# Fitting a helical minibinder to the loops of a ChrR-like cupin

The binder covers a patch made mostly of loops on a ChrR-like cupin domain-containing protein from Sphingomonadaceae. This surface combines exposed backbone, prolines, other nonpolar side chains and an acidic edge. All structures and outcomes here are computed, and none comes from a binding measurement.

Target sequence: MMKELEKTLHVHSEEIPYIPAAPGMEIRILHARVKDDFYVTQLRAQPGCVSGLHKHPINKGTGGFTLRGAWGHDHQYLYRPGTYIFETPGVVHQFLNGPEETEVVFFGDLVAEFVDPETLQVIGVVDGPAVINRYLQYCEEKGVSARFLNDS

Starting binder, 90 residues: MRRGRREDRRLTKEEIDENLDELTRRFEEEFDDPILLLIIKNSFEQIRILLGSGTSNRRLRNGVKIYIKLAVPPEKREEYLELVDRFFEE

The predicted pose of the binder on its target:
Amino acid sequence: MMKELEKTLHVHSEEIPYIPAAPGMEIRILHARVKDDFYVTQLRAQPGCVSGLHKHPINKGTGGFTLRGAWGHDHQYLYRPGTYIFETPGVVHQFLNGPEETEVVFFGDLVAEFVDPETLQVIGVVDGPAVINRYLQYCEEKGVSARFLNDS
Amino acid sequence: MRRGRREDRRLTKEEIDENLDELTRRFEEEFDDPILLLIIKNSFEQIRILLGSGTSNRRLRNGVKIYIKLAVPPEKREEYLELVDRFFEE
């Protein structure tokens, strides 16, 4: 019962369709490793996009790498191409896009706790499995192939 | 809904959308910074997602001000927040 242990998995991101994630934001999944709670996604954001306020749980986190455009957690748009970030657990922030279309690869457990901007109370949670389920559902509804690497 | 307490007045979803639409229009009339106006418009989309029927006028005002503070550079922030305050005090 030999697994393909010597096989490197690969996919070209252009073969994977984007789906709507939030206003002005689209997401595609590159790789889902459900058993390891590890996910790799790519976000495409239109100019001036703004996400909801959120944080990551303490002892969890999401890394990111900017492919093109410029975005930030504030009005400075510091995260230009080649910027690596780690979204520090517990810090409340948002995705704020600058004047150009931006693409970012995000990876990790991808847990986000969305907060009420006034009280900072958690009002919703999105995690890797939820992102996968939404992606698969959208692809099925639209009749497109969900082509991400799924080695769960 | 209580007539004499404007800030505590509960809004329908339609009224929230109407207020955000009108506030957007006032920003577009008063300011000439296209990318910042786009960011503000998109911030209001986050507010529409967050706030539903039953939201107080005070909570809508506070939500708008929080997003303006996050998106607007410090040197411009006061005049944008001032517009918000004038809008809600009318």

The binder initially presents helices 3 and 4. On helix 3, Ile35, Leu38 and Ile39 cover the target around Gly48, Tyr77, Leu96 and Pro99, while Asn42 and Gln46 hydrogen-bond to its backbone. On helix 4, Arg59 forms salt bridges with target Asp116 and Glu118, and Leu70 rests against target Leu53 and Gln94.

Each design is compared with the parent sequence, the best one so far, which stays in place unless a replacement is stated. Mutations always refer to the binder.

## Design 1: p.Ile39Arg, p.Glu45Leu and p.Ala71Ser

This combination is predicted to be severely damaging. Arg39 keeps the isoleucine's contacts with target Gly48, Tyr77 and Leu96 and adds a hydrogen bond to Tyr77. Leu45 still meets target Pro23, and Ser71 gains a backbone hydrogen bond to target His75. The new bonds may not repay the cost of placing a charge in a largely nonpolar site.

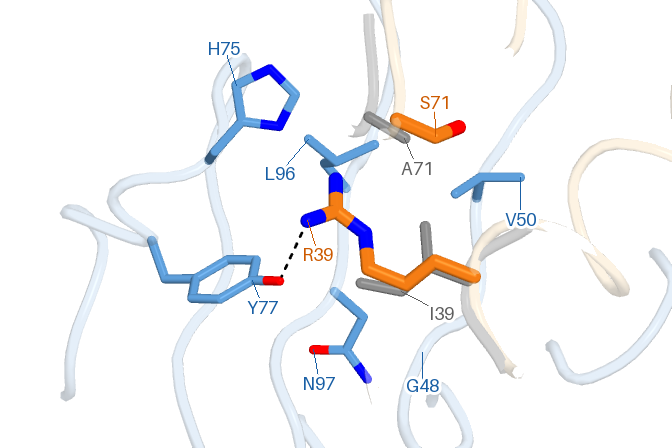
The mutations p.Ile39Arg and p.Ala71Ser near target His75, Tyr77 and Leu96, with old side chains gray, new ones orange and target residues blue. Throughout, dashed lines are the polar contacts of just the one model drawn; the discussion ignores those that don't recur across predictions.

## Design 2: p.Phe27Leu, p.Pro34Glu and p.Leu36Lys

Together these mutations are predicted to be advantageous. Position 27 in helix 2 and position 34 in helix 3 make no lasting target contact before or after, and Lys36 only grazes target Tyr77. Binder Gln46 and Tyr67 even lose side-chain packing against target Val50. The contacts do not explain the gain, which may arise within the binder's fold. This design becomes the parent sequence.

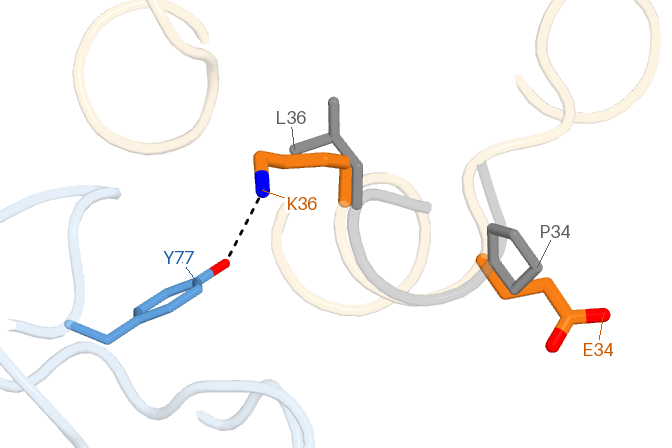
The mutations p.Leu36Lys and p.Pro34Glu, shown with target Tyr77.

## Design 3: p.Tyr67Leu and p.Val72Thr

The pair is predicted to be very harmful, leaving no reliable binding position. In the parent sequence, Tyr67 on helix 4 lies against target Pro117, and the loop residue Val72 brushes target His75. Aromatic rings pair well with proline, so losing the tyrosine ring is a plausible cause.

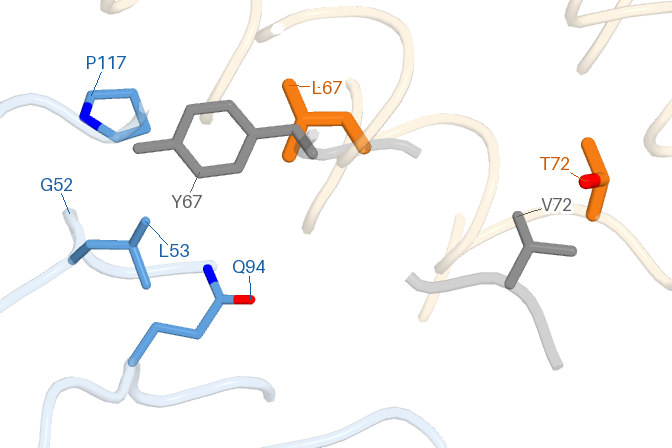
The mutations p.Tyr67Leu and p.Val72Thr, overlaid on the parent complex near target Leu53, Gln94 and Pro117.

## Design 4: p.Leu70Glu, p.Val72Thr and p.Pro73Ser

This design is predicted to bind far more weakly, and its placement is uncertain. Glutamate puts a charge where Leu70 covers target Leu53 and Gln94. The other mutations make the loop beside target His75 more polar and remove a rigid proline that touches it. Either change could unsettle this end of the interface.

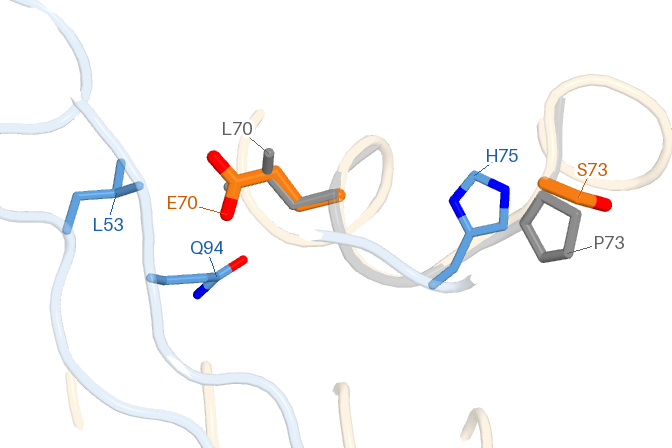
The mutations p.Leu70Glu and p.Pro73Ser, superimposed on the parent complex beside target Leu53, His75 and Gln94.

## Design 5: p.Ser43Met and p.Ala71Val

A strongly damaging effect is predicted. On helix 3, Met43 turns serine's marginal contact with target Val50 into a firm one. On helix 4, Val71 skims target His75 as alanine does, but no longer reaches Leu96. Binder Gln46 loses its packing against target Gly52, suggesting that the added bulk disturbs the fit.

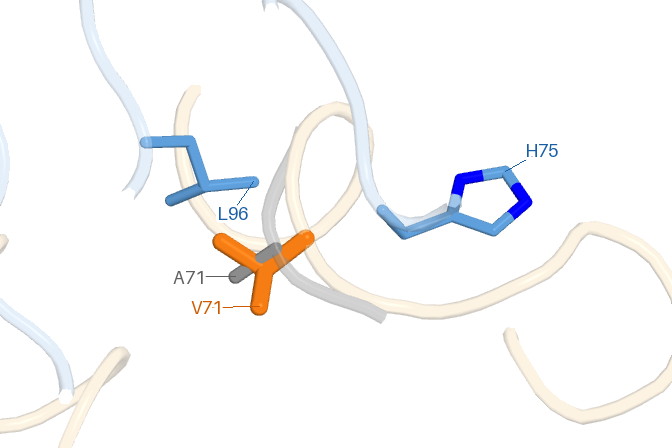
The mutation p.Ala71Val next to target His75 and Leu96.

## Design 6: p.Ile35Val and p.Leu50Met

These helix 3 mutations are predicted to be highly harmful. Ile35 spans target Pro47, Gly98 and Pro99, whereas the shorter valine retains only Pro99. Met50 keeps leucine's contact with target Pro117 and extends to Ile123. Reduced coverage at position 35 may outweigh that extra reach, although methionine could carry its own cost.

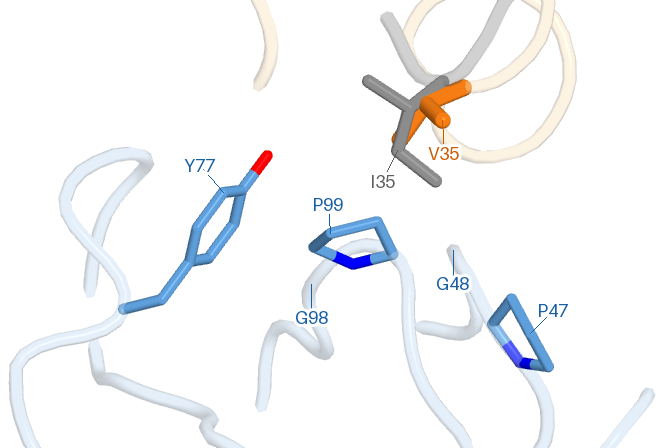
The mutation p.Ile35Val among target Pro47, Gly98 and Pro99.

## Design 7: p.Leu50Met, p.Arg59Glu and p.Ala71Leu

Binding is predicted to be much weaker, with no dependable model of the complex. Glu59 replaces the arginine that pairs with target Asp116 and Glu118, probably turning attraction into repulsion. The design also alters the contact with target Pro117 at position 50 and adds bulk near target His75 at position 71, so charge reversal may be only part of the cause.

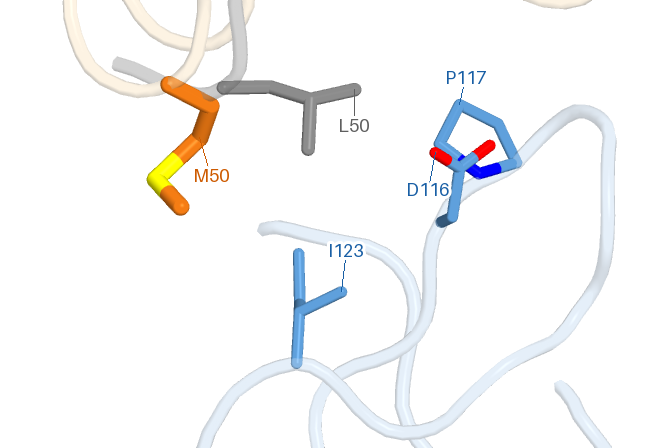
The mutation p.Leu50Met, laid over the parent complex near target Asp116, Pro117 and Ile123.

## Design 8: p.Ile66Trp and p.Leu70Phe

Introducing these aromatic residues is predicted to be severely damaging, and the binder finds no convincing position. In the parent sequence, Ile66 contacts target Pro117 and Glu118, while Leu70 contacts Leu53 and Gln94. Larger, rigid rings may prevent helix 4 from lying close to these loops.

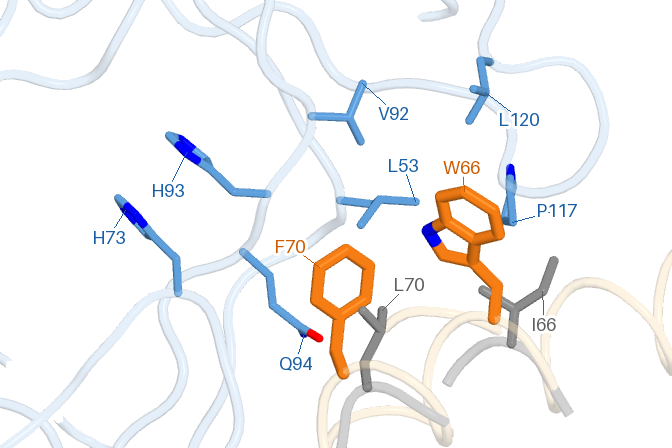
The mutations p.Leu70Phe and p.Ile66Trp near target Leu53, Gln94 and Pro117.

## Design 9: p.Ile35Leu, p.Ser53Leu and p.Glu89Gly

The set is predicted to be very harmful and yields no trustworthy binding arrangement. Only position 35 has steady target contacts in the parent sequence, with Pro47, Gly98 and Pro99. Leucine matches isoleucine in size but branches differently, which may spoil that fit. Leu53 in a loop and Gly89 in helix 5 could instead affect the binder's fold.

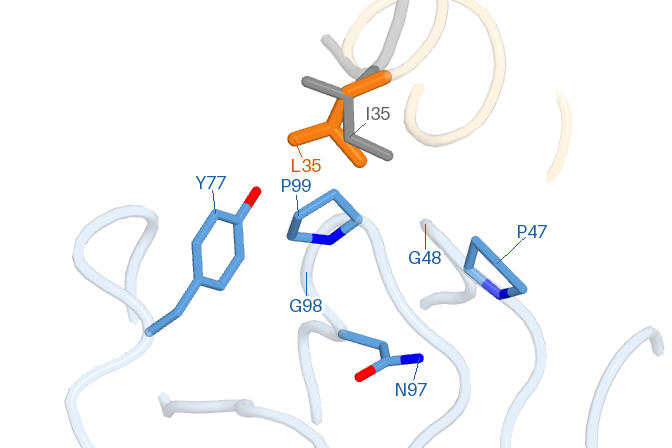
The mutation p.Ile35Leu beside target Pro47, Gly98 and Pro99.

## Design 10: p.Ile35Asp and p.Ile39Val

This design is predicted to bind more weakly. Asp35 keeps only a faint contact with target Pro99, and Val39 retains target Gly48 while losing Tyr77 and Leu96. Other helix 3 residues gain contacts with target Pro23, Gly48 and Val50, but these apparently cannot replace the nonpolar coverage supplied by the isoleucines.

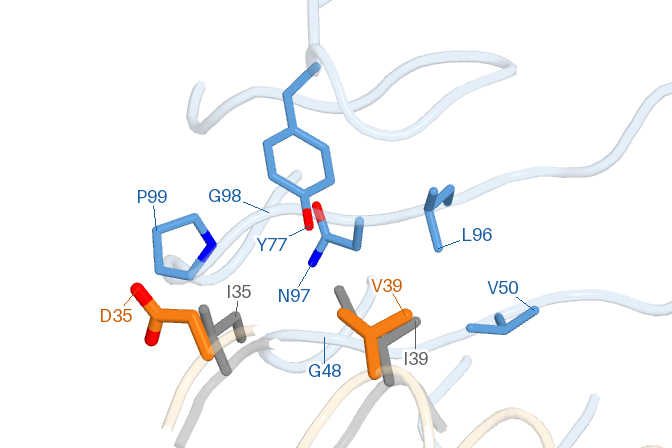
The mutations p.Ile39Val and p.Ile35Asp with target Gly48, Tyr77, Leu96 and Pro99.

## Design 11: p.Ser43Arg, p.Pro73Lys and p.Arg77Gln

A large harmful effect is predicted, with the binder's position unresolved. Arginine may crowd the space near target Val50, which Ser43 touches only lightly. Lys73 removes the proline resting on target His75, and Gln77 in helix 5 replaces an arginine at the fringe of that same histidine.

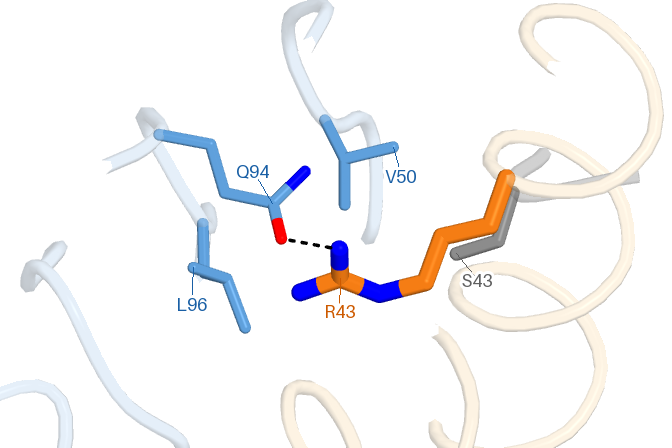
The mutation p.Ser43Arg near target Val50, Gln94 and Leu96.

## Design 12: p.Ile39Thr and p.Leu50Phe

These mutations are predicted to be damaging. The smaller, more polar Thr39 keeps target Leu96 but gives up Gly48 and Tyr77. Phe50 trades target Pro117 for Phe114 and Ile123. Binder Ser43 gains a hydrogen bond to target Gln94, while Ile66 and Leu70 lose contacts, suggesting a shift into a less favorable fit.

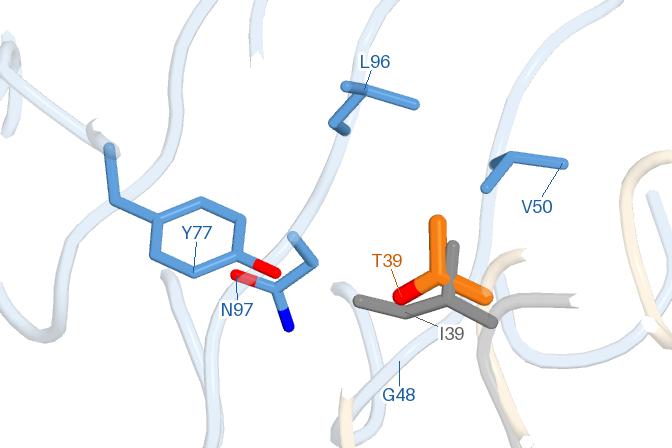
The mutation p.Ile39Thr among target Gly48, Tyr77 and Leu96.

## Design 13: p.Leu38Ile, p.Ile39Leu and p.Leu70Phe

The combination is predicted to bind far more weakly and cannot be placed reliably. Exchanging leucine and isoleucine preserves hydrophobicity but reshapes the surface facing target Gly48, Tyr77 and Leu96. Phe70, at the site facing target Leu53 and Gln94, also appears in design 8 and is another suspect.

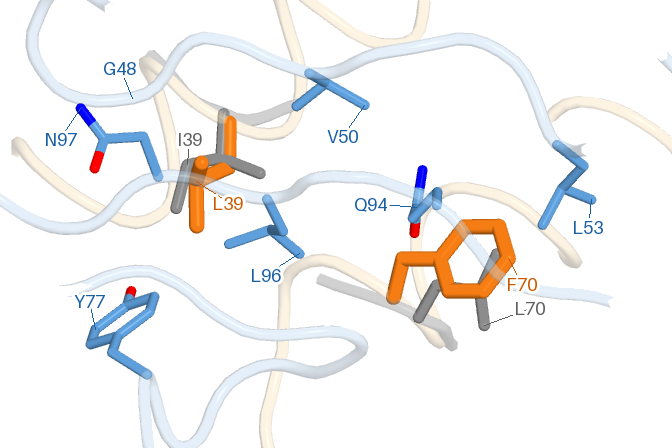
The mutations p.Leu70Phe and p.Ile39Leu, overlaid on the parent complex with target Leu53, Tyr77, Gln94 and Leu96.

## Design 14: p.Ile39Met and p.Pro73Arg

This pair is predicted to be strongly damaging. Met39 still contacts target Gly48, Tyr77 and Leu96, and Arg73 still meets target His75. Binder Ile35 loses target Gly98, but contacts appear elsewhere, so the contacts explain little. Replacing constrained residues with flexible ones may make the interface costlier to order.

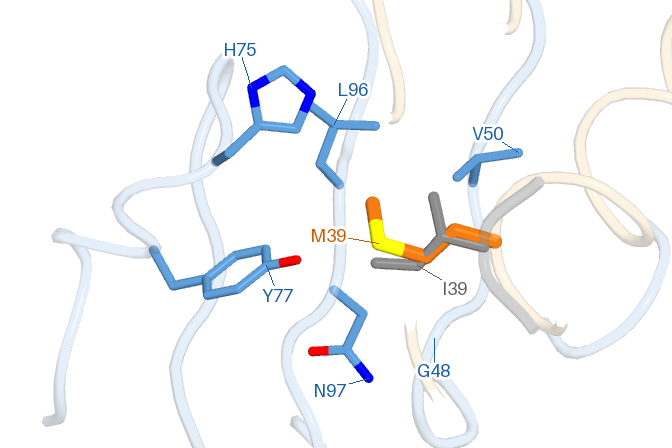
The mutation p.Ile39Met beside target Gly48, Tyr77 and Leu96.

## Design 15: p.Ile49Ala and p.Gly52Ser

The two mutations are predicted to be helpful. Neither position 49 in helix 3 nor position 52 in the following loop holds a steady target contact, before or after. Binder Ser43 and Tyr67 now engage target Gln94, and Leu50 reaches target Asp116. Other contacts disappear, including those of binder Ile39 with target Leu96 and binder Leu70 with target Leu53.

The benefit appears indirect, perhaps because alanine favors a helix and serine restricts the loop more than glycine does. Both mutations pass into the new parent sequence.

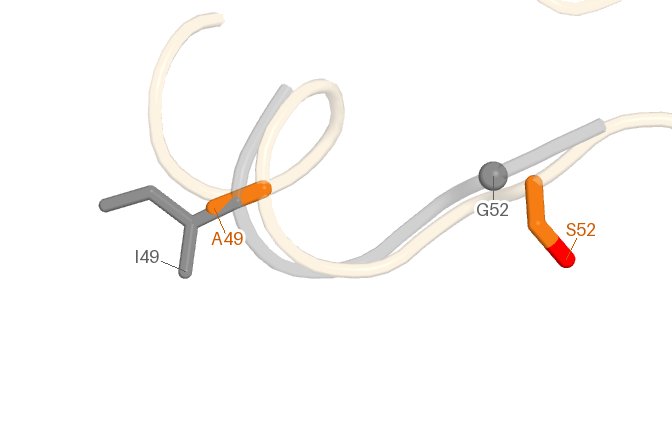
The mutations p.Ile49Ala and p.Gly52Ser, with no target residue near enough to draw.

## Design 16: p.Gly63Ile and p.Arg77Lys

This design is predicted to bind more tightly. Gly63 on helix 4 makes no steady target contact, whereas Ile63 nestles against target Pro117 and Glu118. Position 77 stays clear of the target with either side chain. Binder Gln46 regains its hydrogen bond to the backbone of target Val50, although Ser43 loses its bond to target Gln94.

Isoleucine probably fills a gap and may also steady the helix, but it is not tested alone. Both mutations are carried forward.

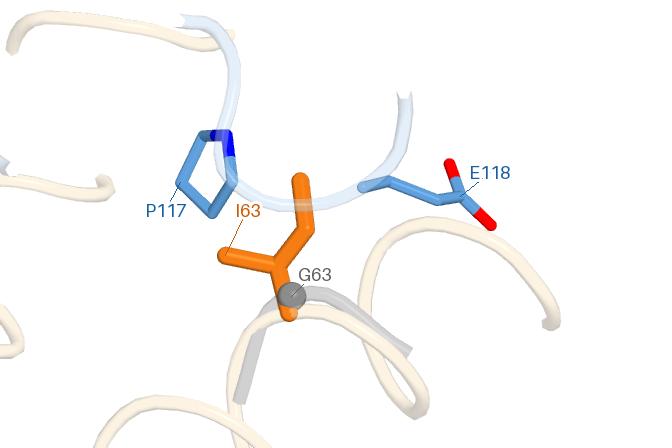
The mutation p.Gly63Ile beside target Pro117 and Glu118.

## Design 17: p.Asn42Leu, p.Tyr67His and p.Leu70His

The result is predicted to be severely harmful, with no well-defined complex. Leucine's side chain cannot reproduce the hydrogen bond from Asn42 to the backbone of target Gly48. The histidines bring more polar surfaces to where Tyr67 covers target Leu53 and Pro117 and where Leu70 meets Gln94. Both helices probably lose useful interactions.

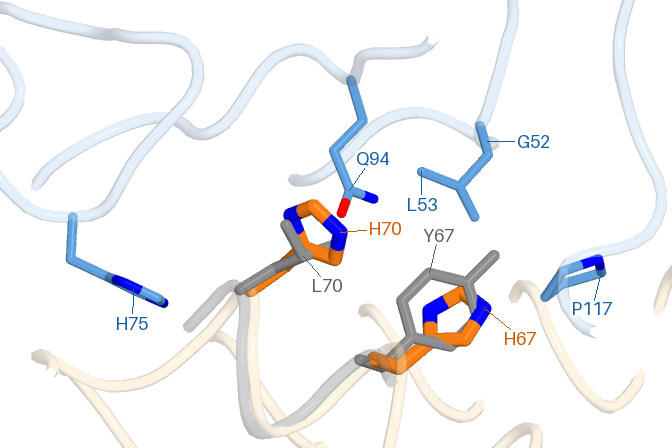
The mutations p.Leu70His and p.Tyr67His near target Leu53, Gln94 and Pro117.

## The resulting binder

Design 16 is the best overall. It combines p.Phe27Leu, p.Pro34Glu, p.Leu36Lys, p.Ile49Ala, p.Gly52Ser, p.Gly63Ile and p.Arg77Lys. It is predicted to bind far more tightly than the starting binder, and its interface is modelled with confidence.

Final sequence: MRRGRREDRRLTKEEIDENLDELTRRLEEEFDDEIKLLIIKNSFEQIRALLSSGTSNRRLRNIVKIYIKLAVPPEKKEEYLELVDRFFEE

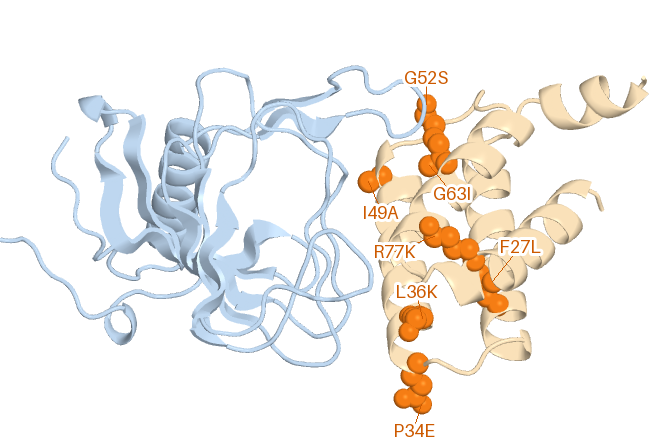
The whole final complex, with the target pale blue, the binder pale orange and side chains that differ from the start as orange spheres.

## What this target wants from a binder

On helix 3, the predictions favor closely fitted aliphatic side chains: Ile35 against target Gly98 and Pro99, Leu38 against Gly48, and Ile39 against Gly48, Tyr77 and Leu96. Beside them, the amides of Asn42 and Gln46 hydrogen-bond to the target backbone at Gly48, Val50 and Gly52.

Around target Pro117, the favored surface is nonpolar, formed by binder Leu50, Ile63, Ile66 and the ring of Tyr67. The neighboring acidic residues suit a positive charge and a hydrogen-bond donor, supplied by binder Arg59 and Asn62. At the other end, binder Leu70 meets target Gln94, and Pro73 and Pro74 rest against target His75.

The predictions disfavor designs that replace Ile35 or Ile39, even conservatively, enlarge positions 43 or 71, reverse the charge at 59, or replace Leu50, Tyr67, Leu70 or Pro73. Because mutations are always combined, these cautions apply most firmly to the combinations tested. The favored designs keep the main contact residues, adjust positions around them and add nonpolar surface where a glycine faced the target.